Interviewer: The starting design is a 63-residue helical minibinder, and its target is the large ribosomal subunit protein bL25 from Clostridium.

The target sequence is: MEQLTLNKRINNAAHSARRKRREGKIPGVVYGKKLGSLMFEIGAMELDKELSITGEHGVVNFDLNGYNGTAIIKDIQKDPVTHKVMHIDLEEINRNGNIEAEVPIKFEGKEFLSTKGIVLQAQKNSVKVSCKPEDLPKSIEVDVSKAKIGSVYKLSDLEVGSEISIVDDLKTVFASVSIQQFEPGEDEEESQS

The binder starts as: DEYELLKAFYEFLKRNVKEEDRELIDEIEYLLSIPGASKSALRHIKYNKELHEYYREFLKEIQ

In silico complex, binder last:
Amino acid sequence: MEQLTLNKRINNAAHSARRKRREGKIPGVVYGKKLGSLMFEIGAMELDKELSITGEHGVVNFDLNGYNGTAIIKDIQKDPVTHKVMHIDLEEINRNGNIEAEVPIKFEGKEFLSTKGIVLQAQKNSVKVSCKPEDLPKSIEVDVSKAKIGSVYKLSDLEVGSEISIVDDLKTVFASVSIQQFEPGEDEEESQS
Amino acid sequence: DEYELLKAFYEFLKRNVKEEDRELIDEIEYLLSIPGASKSALRHIKYNKELHEYYREFLKEIQ
Repeated sequence: MEQLTLNKRINNAAHSARRKRREGKIPGVVYGKKLGSLMFEIGAMELDKELSITGEHGVVNFDLNGYNGTAIIKDIQKDPVTHKVMHIDLEEINRNGNIEAEVPIKFEGKEFLSTKGIVLQAQKNSVKVSCKPEDLPKSIEVDVSKAKIGSVYKLSDLEVGSEISIVDDLKTVFASVSIQQFEPGEDEEESQS
Repeated sequence: DEYELLKAFYEFLKRNVKEEDRELIDEIEYLLSIPGASKSALRHIKYNKELHEYYREFLKEIQ
């Protein structure tokens, strides 16, 4: 896995007007206590390759005009029509220490809830964790296939390795199961009951 | 709400920015044009010394 090559954007009149004209380049911001906040650009193909490997919430190494660092992907903005990345936000981290990052929660087995006339309502789609950069997972999976009406999922219910600490309040509810509010196609399920 | 705050700051910045800092207007304008980038813009303002100073003055004006 290679370093991302970031190029510092030169401050001139072309920056704002030409951002959309720099085909094949994605603008971004990297920020941290030492860096402050620096605008950069990166090759779109290079970024797409890294995102396919690391995920949109992962840790990346970077080289910014000779400055080498490690960052977590804090945010990615995409064009709603083309789905191309338009902007990326990186937060520099200490690679030898723990980091705090938002990790997506993926619900497995949601399709089984529909057949029971119930729905999962997610109050949080991610959780803040603390771990070393190399231990950061792409996602935390939660099996909800056996959930029943009234089931409540708290952050304490998440299964993470001992190397990962949940930073958010463990009593926080991130999902619950309730009756589907309205069912436009329910006739179909009926005949065998 | 974050978007509306950022828009108001952008207008403040257009009225008040010094000539040497005019490119900061373009930075904020660009982030305003990207759906969902308001939190990123506020973080940029927080960590960028010049923008942060303007932002503090902006807050005085709106209060």

How does it sit on the target?

Designer: The prediction cannot place it with any certainty. Structures and outcomes here are all computed, so each verdict comes from a model, not an experiment.

Interviewer: We compare each mutant with the best design so far, the reference. What does E27Y+R43M do?

Designer: It is predicted to bind about as well as the start. Two charged side chains become largely nonpolar: Tyr27 in binder helix 2 lies against target Met39, and Met43 in helix 3 meets target Tyr31. These plausible pairings bring no net gain, so the start remains the reference.

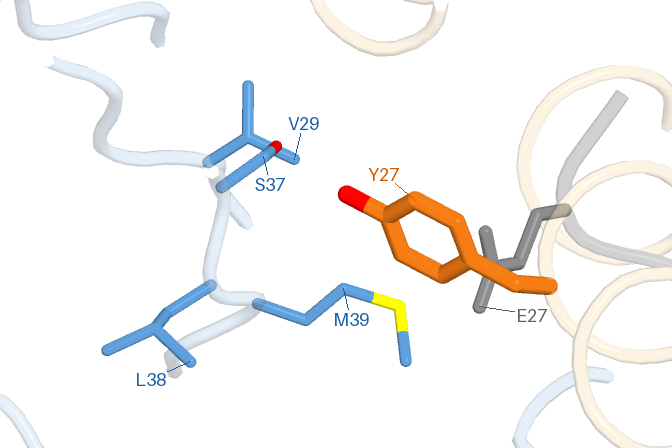
E27Y beside target Val29, Ser37, Leu38 and Met39, with the old side chain gray, the new one orange and target residues blue. Here and below, any dashes link polar atoms that lie close in one sampled model; the discussion ignores those that don't recur across predictions.

Interviewer: What about E53Q?

Designer: It is favored by the calculation and becomes the reference. The binder now has a defined placement, yet Gln53, in helix 4, makes no lasting contact with the target. Removing a negative charge may help indirectly, but the contacts do not explain the gain.

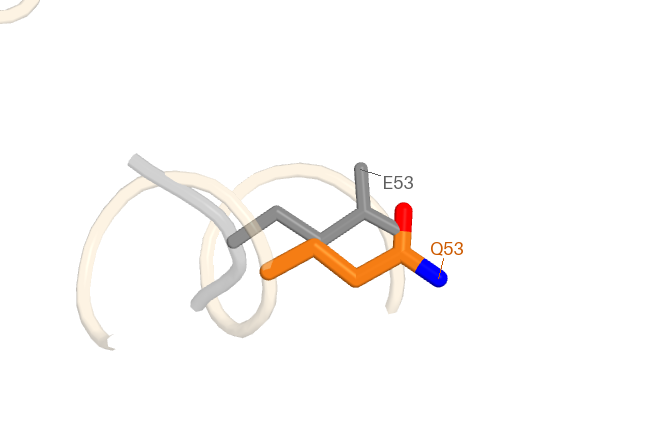
E53Q, with no target residue near enough to be drawn.

Interviewer: And D26L+N48Y?

Designer: That mutant is predicted to bind far worse and loses its defined placement. In the reference, Asp26 in helix 2 rests against target His15 and hydrogen-bonds to it, while the binder's loop residue Asn48 grazes target Ser37. Leucine cannot make that hydrogen bond, and tyrosine needs much more room than asparagine. Either could be responsible.

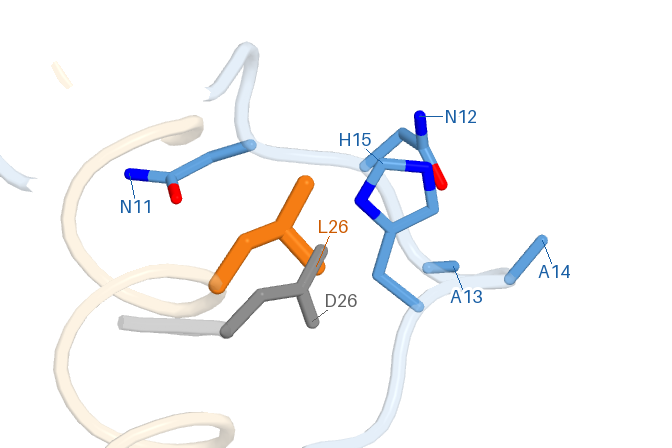
D26L with target Asn11, Asn12, Ala13, Ala14 and His15.

Interviewer: How does E23M+E29Q fare?

Designer: Predicted binding is essentially unchanged, and the reference stays. Both positions are in helix 2. Residue 23 only brushes target Asn11, as glutamate or methionine, and residue 29 has no consistent partner in either form, so these charges seem to matter little.

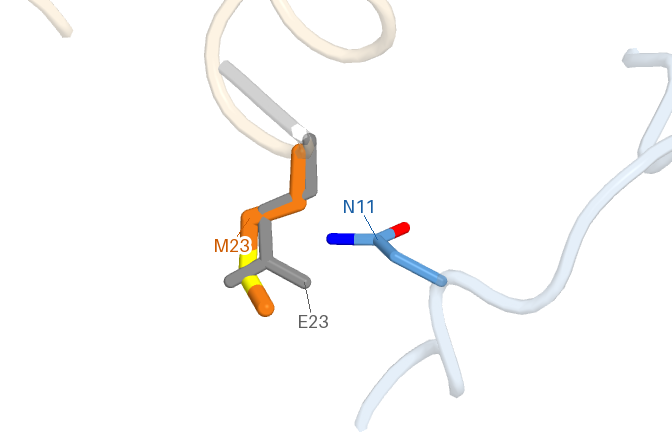
E23M next to target Asn11.

Interviewer: What happens with E23F+Y47F?

Designer: The calculation has no real preference, so neither is kept. Binder Phe23 loses the faint touch on target Asn11. In helix 3, Phe47 lies against target Tyr31 as the tyrosine does, suggesting that the ring matters more than its hydroxyl. Binder Leu31 also picks up target His87.

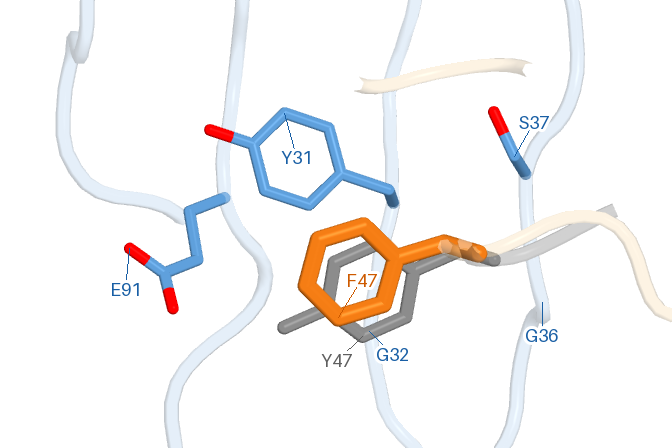
Y47F among target Tyr31, Gly32, Gly36, Ser37 and Glu91.

Interviewer: And E27K+S40Y?

Designer: It is strongly disfavored by the calculation, with no reliable placement. In the reference, binder Glu27 leans on target Met39, and Ser40 in helix 3 hydrogen-bonds to target His87 and Asp89. A bulky ring probably cannot fit where serine makes those bonds, although this pair does not separate that from the charge reversal at 27.

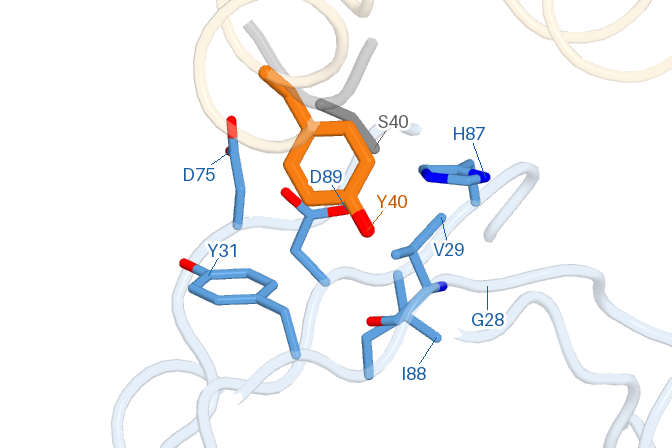
S40Y laid onto the earlier design's pose, with target residues including Val29, Tyr31, Asp75, His87 and Asp89.

Interviewer: What does E23L+L31Y give?

Designer: A poorer predicted binder, whose position is uncertain. Binder Glu23 hardly reaches target Asn11, and other nonpolar replacements there are tolerated. Suspicion therefore falls on Leu31 in helix 2, which sits against target Met39. Tyrosine may be too long or too polar for that spot, but it is not tested alone.

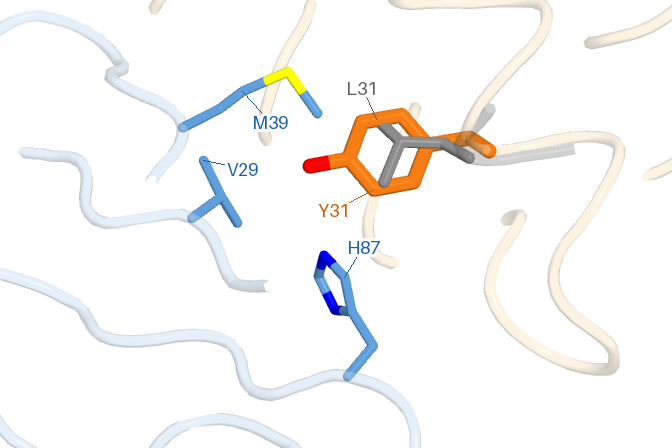
L31Y with target Val29, Met39 and His87.

Interviewer: How about Y30K?

Designer: It is predicted to bind about equally well and is not carried forward. Tyr30 in helix 2 covers target Arg9, Ala17, Pro27 and Met39. Lysine keeps the last two, presumably through its long hydrocarbon stem. Binder Ser40 loses its hydrogen bond to target His87, but new contacts may compensate: binder Leu31 reaches that histidine, and binder His44 meets target Val29 and Leu38.

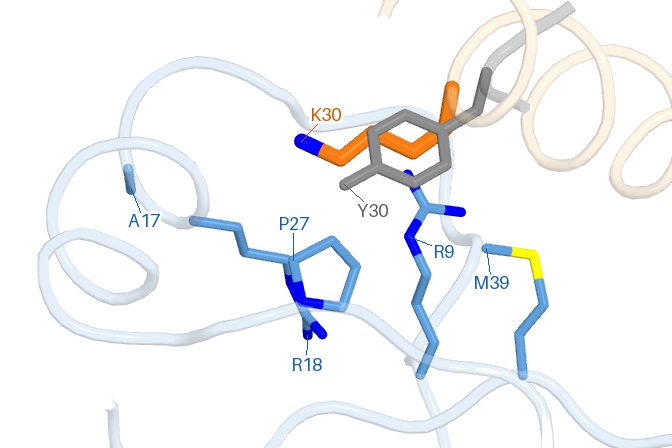
Y30K with target Arg9, Ala17, Arg18, Pro27 and Met39.

Interviewer: And E27L+E29Y?

Designer: This one is predicted to bind worse, and the model no longer settles on a placement. In the reference, binder Glu27 touches target Met39 and Glu29 has no regular partner. Both positions accept other uncharged residues in earlier mutants, so the contacts offer no clear cause.

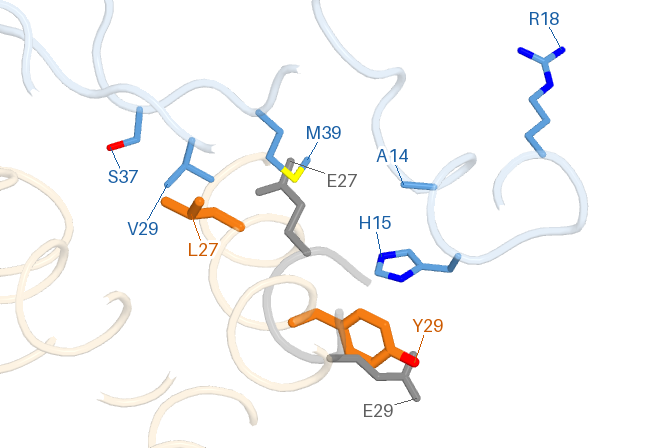
E27L+E29Y with target Ala14, His15, Arg18, Val29, Ser37 and Met39.

Interviewer: What comes of A37D+N48H?

Designer: It is a far better predicted binder, and both mutations join E53Q in the reference. Both lie in binder loops. Ala37 rests on target Gln77, whereas Asp37 sits near the like-charged target Asp75, normally an unfavorable arrangement. His48 only skims target Ser37, as asparagine does.

Elsewhere, binder Asp26 gains target Ala13, and binder Glu27 meets and hydrogen-bonds to target Asn12. Binder Tyr30 leaves target Arg9, and Ser40 loses its bond to target His87. The binder may be seated better overall, but the mutated residues' own contacts explain little, and neither can take the credit alone.

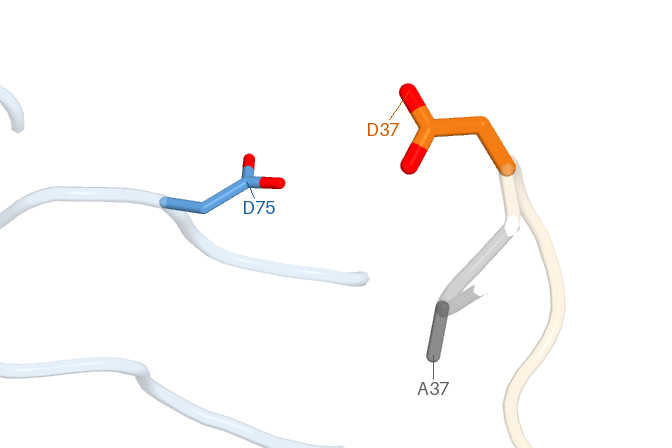
A37D near target Asp75, with the old binder laid onto the new pose.

Interviewer: What about E27A+I34L?

Designer: It comes out level in the calculation, so the reference holds. Binder Ala27 gives up the hydrogen bond to target Asn12 and only grazes that residue and Met39. In the loop after helix 2, Ile34 touches target Gln77 and His87, while leucine keeps just His87. A new hydrogen bond from binder Tyr30 to target Arg21 may offset these losses.

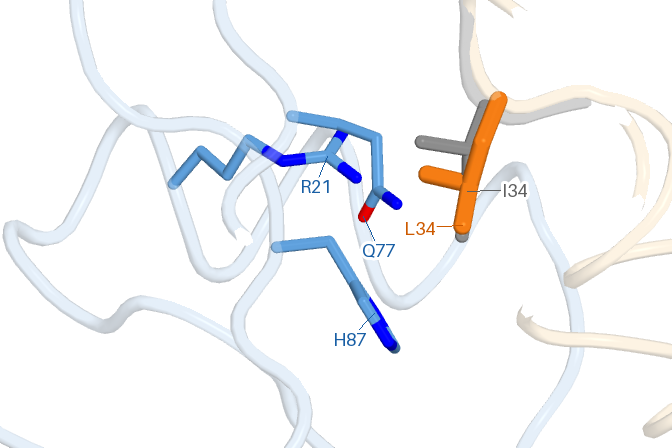
I34L with target Arg21, Gln77 and His87.

Interviewer: And L24Y+I34P?

Designer: That is a much poorer predicted binder. Position 24 in helix 2 has no persistent target contact before or after, while Pro34 loses isoleucine's hold on target Gln77 and His87. Binder Asp26 also parts from target Ala13, and binder Arg43 from target Lys74, though Tyr30 gains the bond to target Arg21. Proline may reshape the loop by restricting its backbone, but Tyr24 could also disturb the binder's own fold.

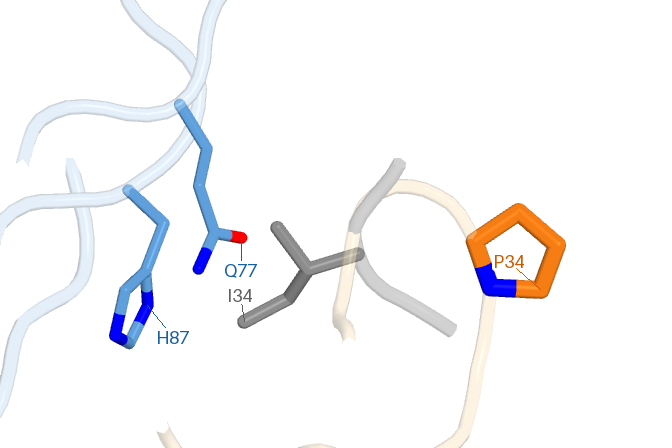
I34P with target Gln77 and His87.

Interviewer: How does Y30L+S33K do?

Designer: The calculation heavily disfavors it and finds no dependable placement. In this reference, binder Tyr30 spans target Ala14, Ala17, Pro27, Met39 and His87, and hydrogen-bonds to the histidine. Short, branched leucine may lack the reach of tyrosine or the previously tolerated lysine. However, Ser33 in helix 2, which just brushes target Ala14, also becomes long and charged, and may share the blame.

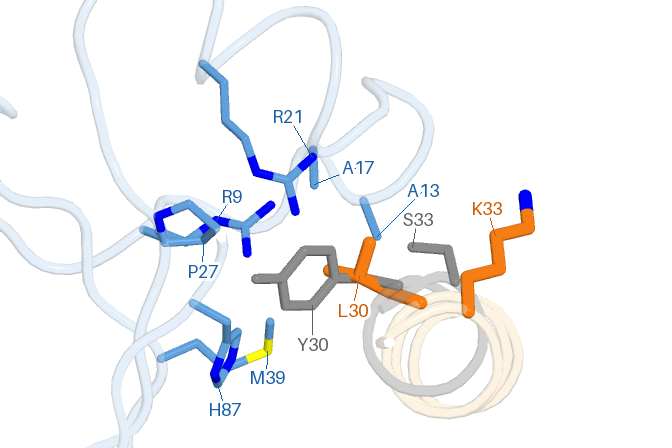
Y30L+S33K with target Arg9, Ala13, Ala17, Arg21, Pro27, Met39 and His87.

Interviewer: What does S40Y do by itself?

Designer: It is predicted to bind far worse, and its placement becomes uncertain. Binder Ser40 here hydrogen-bonds to target Gln77 and Asp89 and has a backbone hydrogen bond with target Tyr31. That looks like a tight polar site with room for a small hydroxyl but not a ring. S40Y could thus account for the earlier E27K+S40Y result, though that does not show E27K to be harmless.

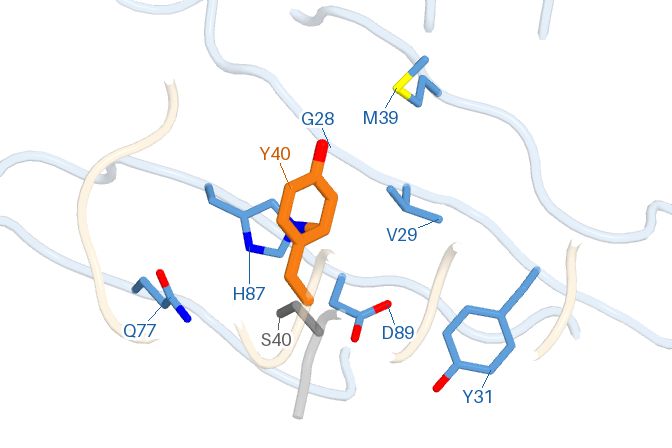
S40Y with target Gly28, Val29, Tyr31, Met39, Gln77, His87 and Asp89.

Interviewer: And L31F+D37A?

Designer: It is predicted to bind better and becomes the reference. Binder Phe31 keeps leucine's contact with target Met39 and adds His87. Restoring Ala37 removes the negative charge beside target Asp75 and regains target Gln77. Binder His44 also gains target Val29 and Met39, while Tyr30 loses target Ala14 and binder Pro35 loses target Met86.

Either mutation could supply the gain. Since a ring fits at 31 here, the earlier tyrosine's trouble may lie in its hydroxyl, though the surrounding sequence differs.

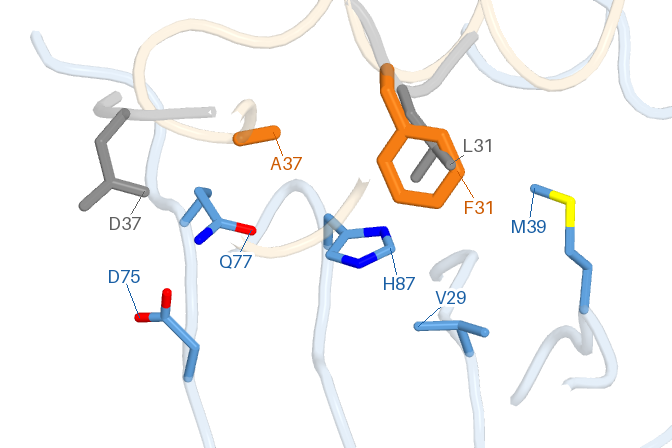
L31F+D37A with target Val29, Met39, Asp75, Gln77 and His87.

Interviewer: What about A37Q+Y47W?

Designer: It is strongly disfavored by the calculation and is dropped. Binder Gln37 lacks alanine's contact with target Gln77, and binder Ile34 loses that partner too. Trp47 keeps tyrosine's contacts with target Tyr31, Gly32, Lys33 and Ser37 but misses Gly36, while Ser40 regains its bond to target His87. The larger side chains may unsettle the fit, but these modest shifts do not fully explain so large a drop or say which mutation causes it.

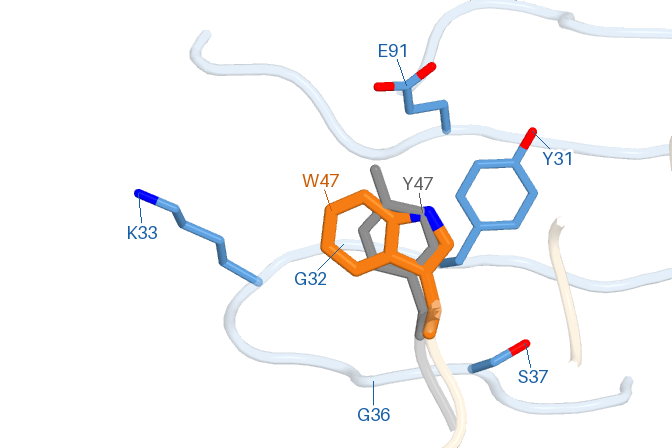
Y47W with target Tyr31, Gly32, Lys33, Gly36, Ser37 and Glu91.

Interviewer: Which design is best overall?

Designer: The one carrying L31F+N48H+E53Q, with position 37 back at its original alanine. It is a far better predicted binder than the start, and its interface is modelled with confidence.

Its sequence is: DEYELLKAFYEFLKRNVKEEDRELIDEIEYFLSIPGASKSALRHIKYHKELHQYYREFLKEIQ

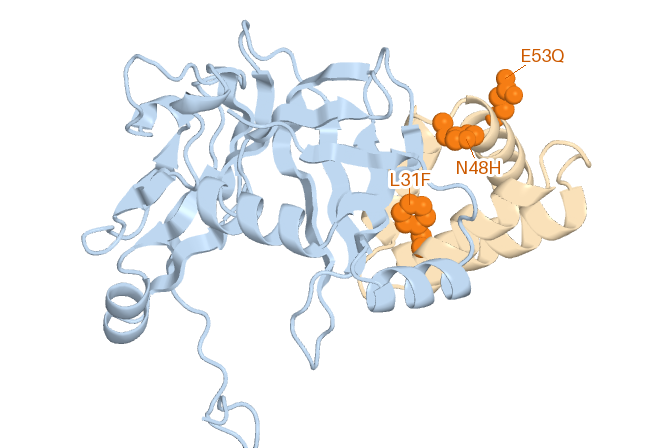
The whole final complex, with the target pale blue, the binder pale orange and side chains that differ from the start as orange spheres.

Interviewer: So what does this target want from a binder?

Designer: The predictions favor two helices and their connecting loop laid across the target's strands. Helix 2 supplies rings: Tyr30 and Phe31 both cover target Met39 and His87, with Tyr30 extending to Ala17 and Pro27, although lysine can stand in at 30. Nearby, binder Asp26 and Glu27 meet target Ala13 and Asn12, and the glutamate appears replaceable. In the loop, the favored design has a branched hydrophobic residue at 34 and a small alanine at 37, both against target Gln77.

Helix 3 supplies the polar center. The clearest preference is for small Ser40 over tyrosine, with the serine hydrogen-bonding to target Gln77 and Asp89. Binder Arg43 forms salt bridges with target Asp75 and Asp89, and His44 covers target Val29 and Met39 while bonding to Ser37. At 47, either tyrosine or phenylalanine suits target Tyr31. Binder His48 and Gln53 belong to the favored design too, although their contacts do not show why.

Above all, the predictions argue against a bulky ring at 40. Because the other evidence comes from paired mutations, they argue more tentatively against proline at 34, leucine at 26 or 30, tyrosine at 31, and enlarging 37 and 47 together.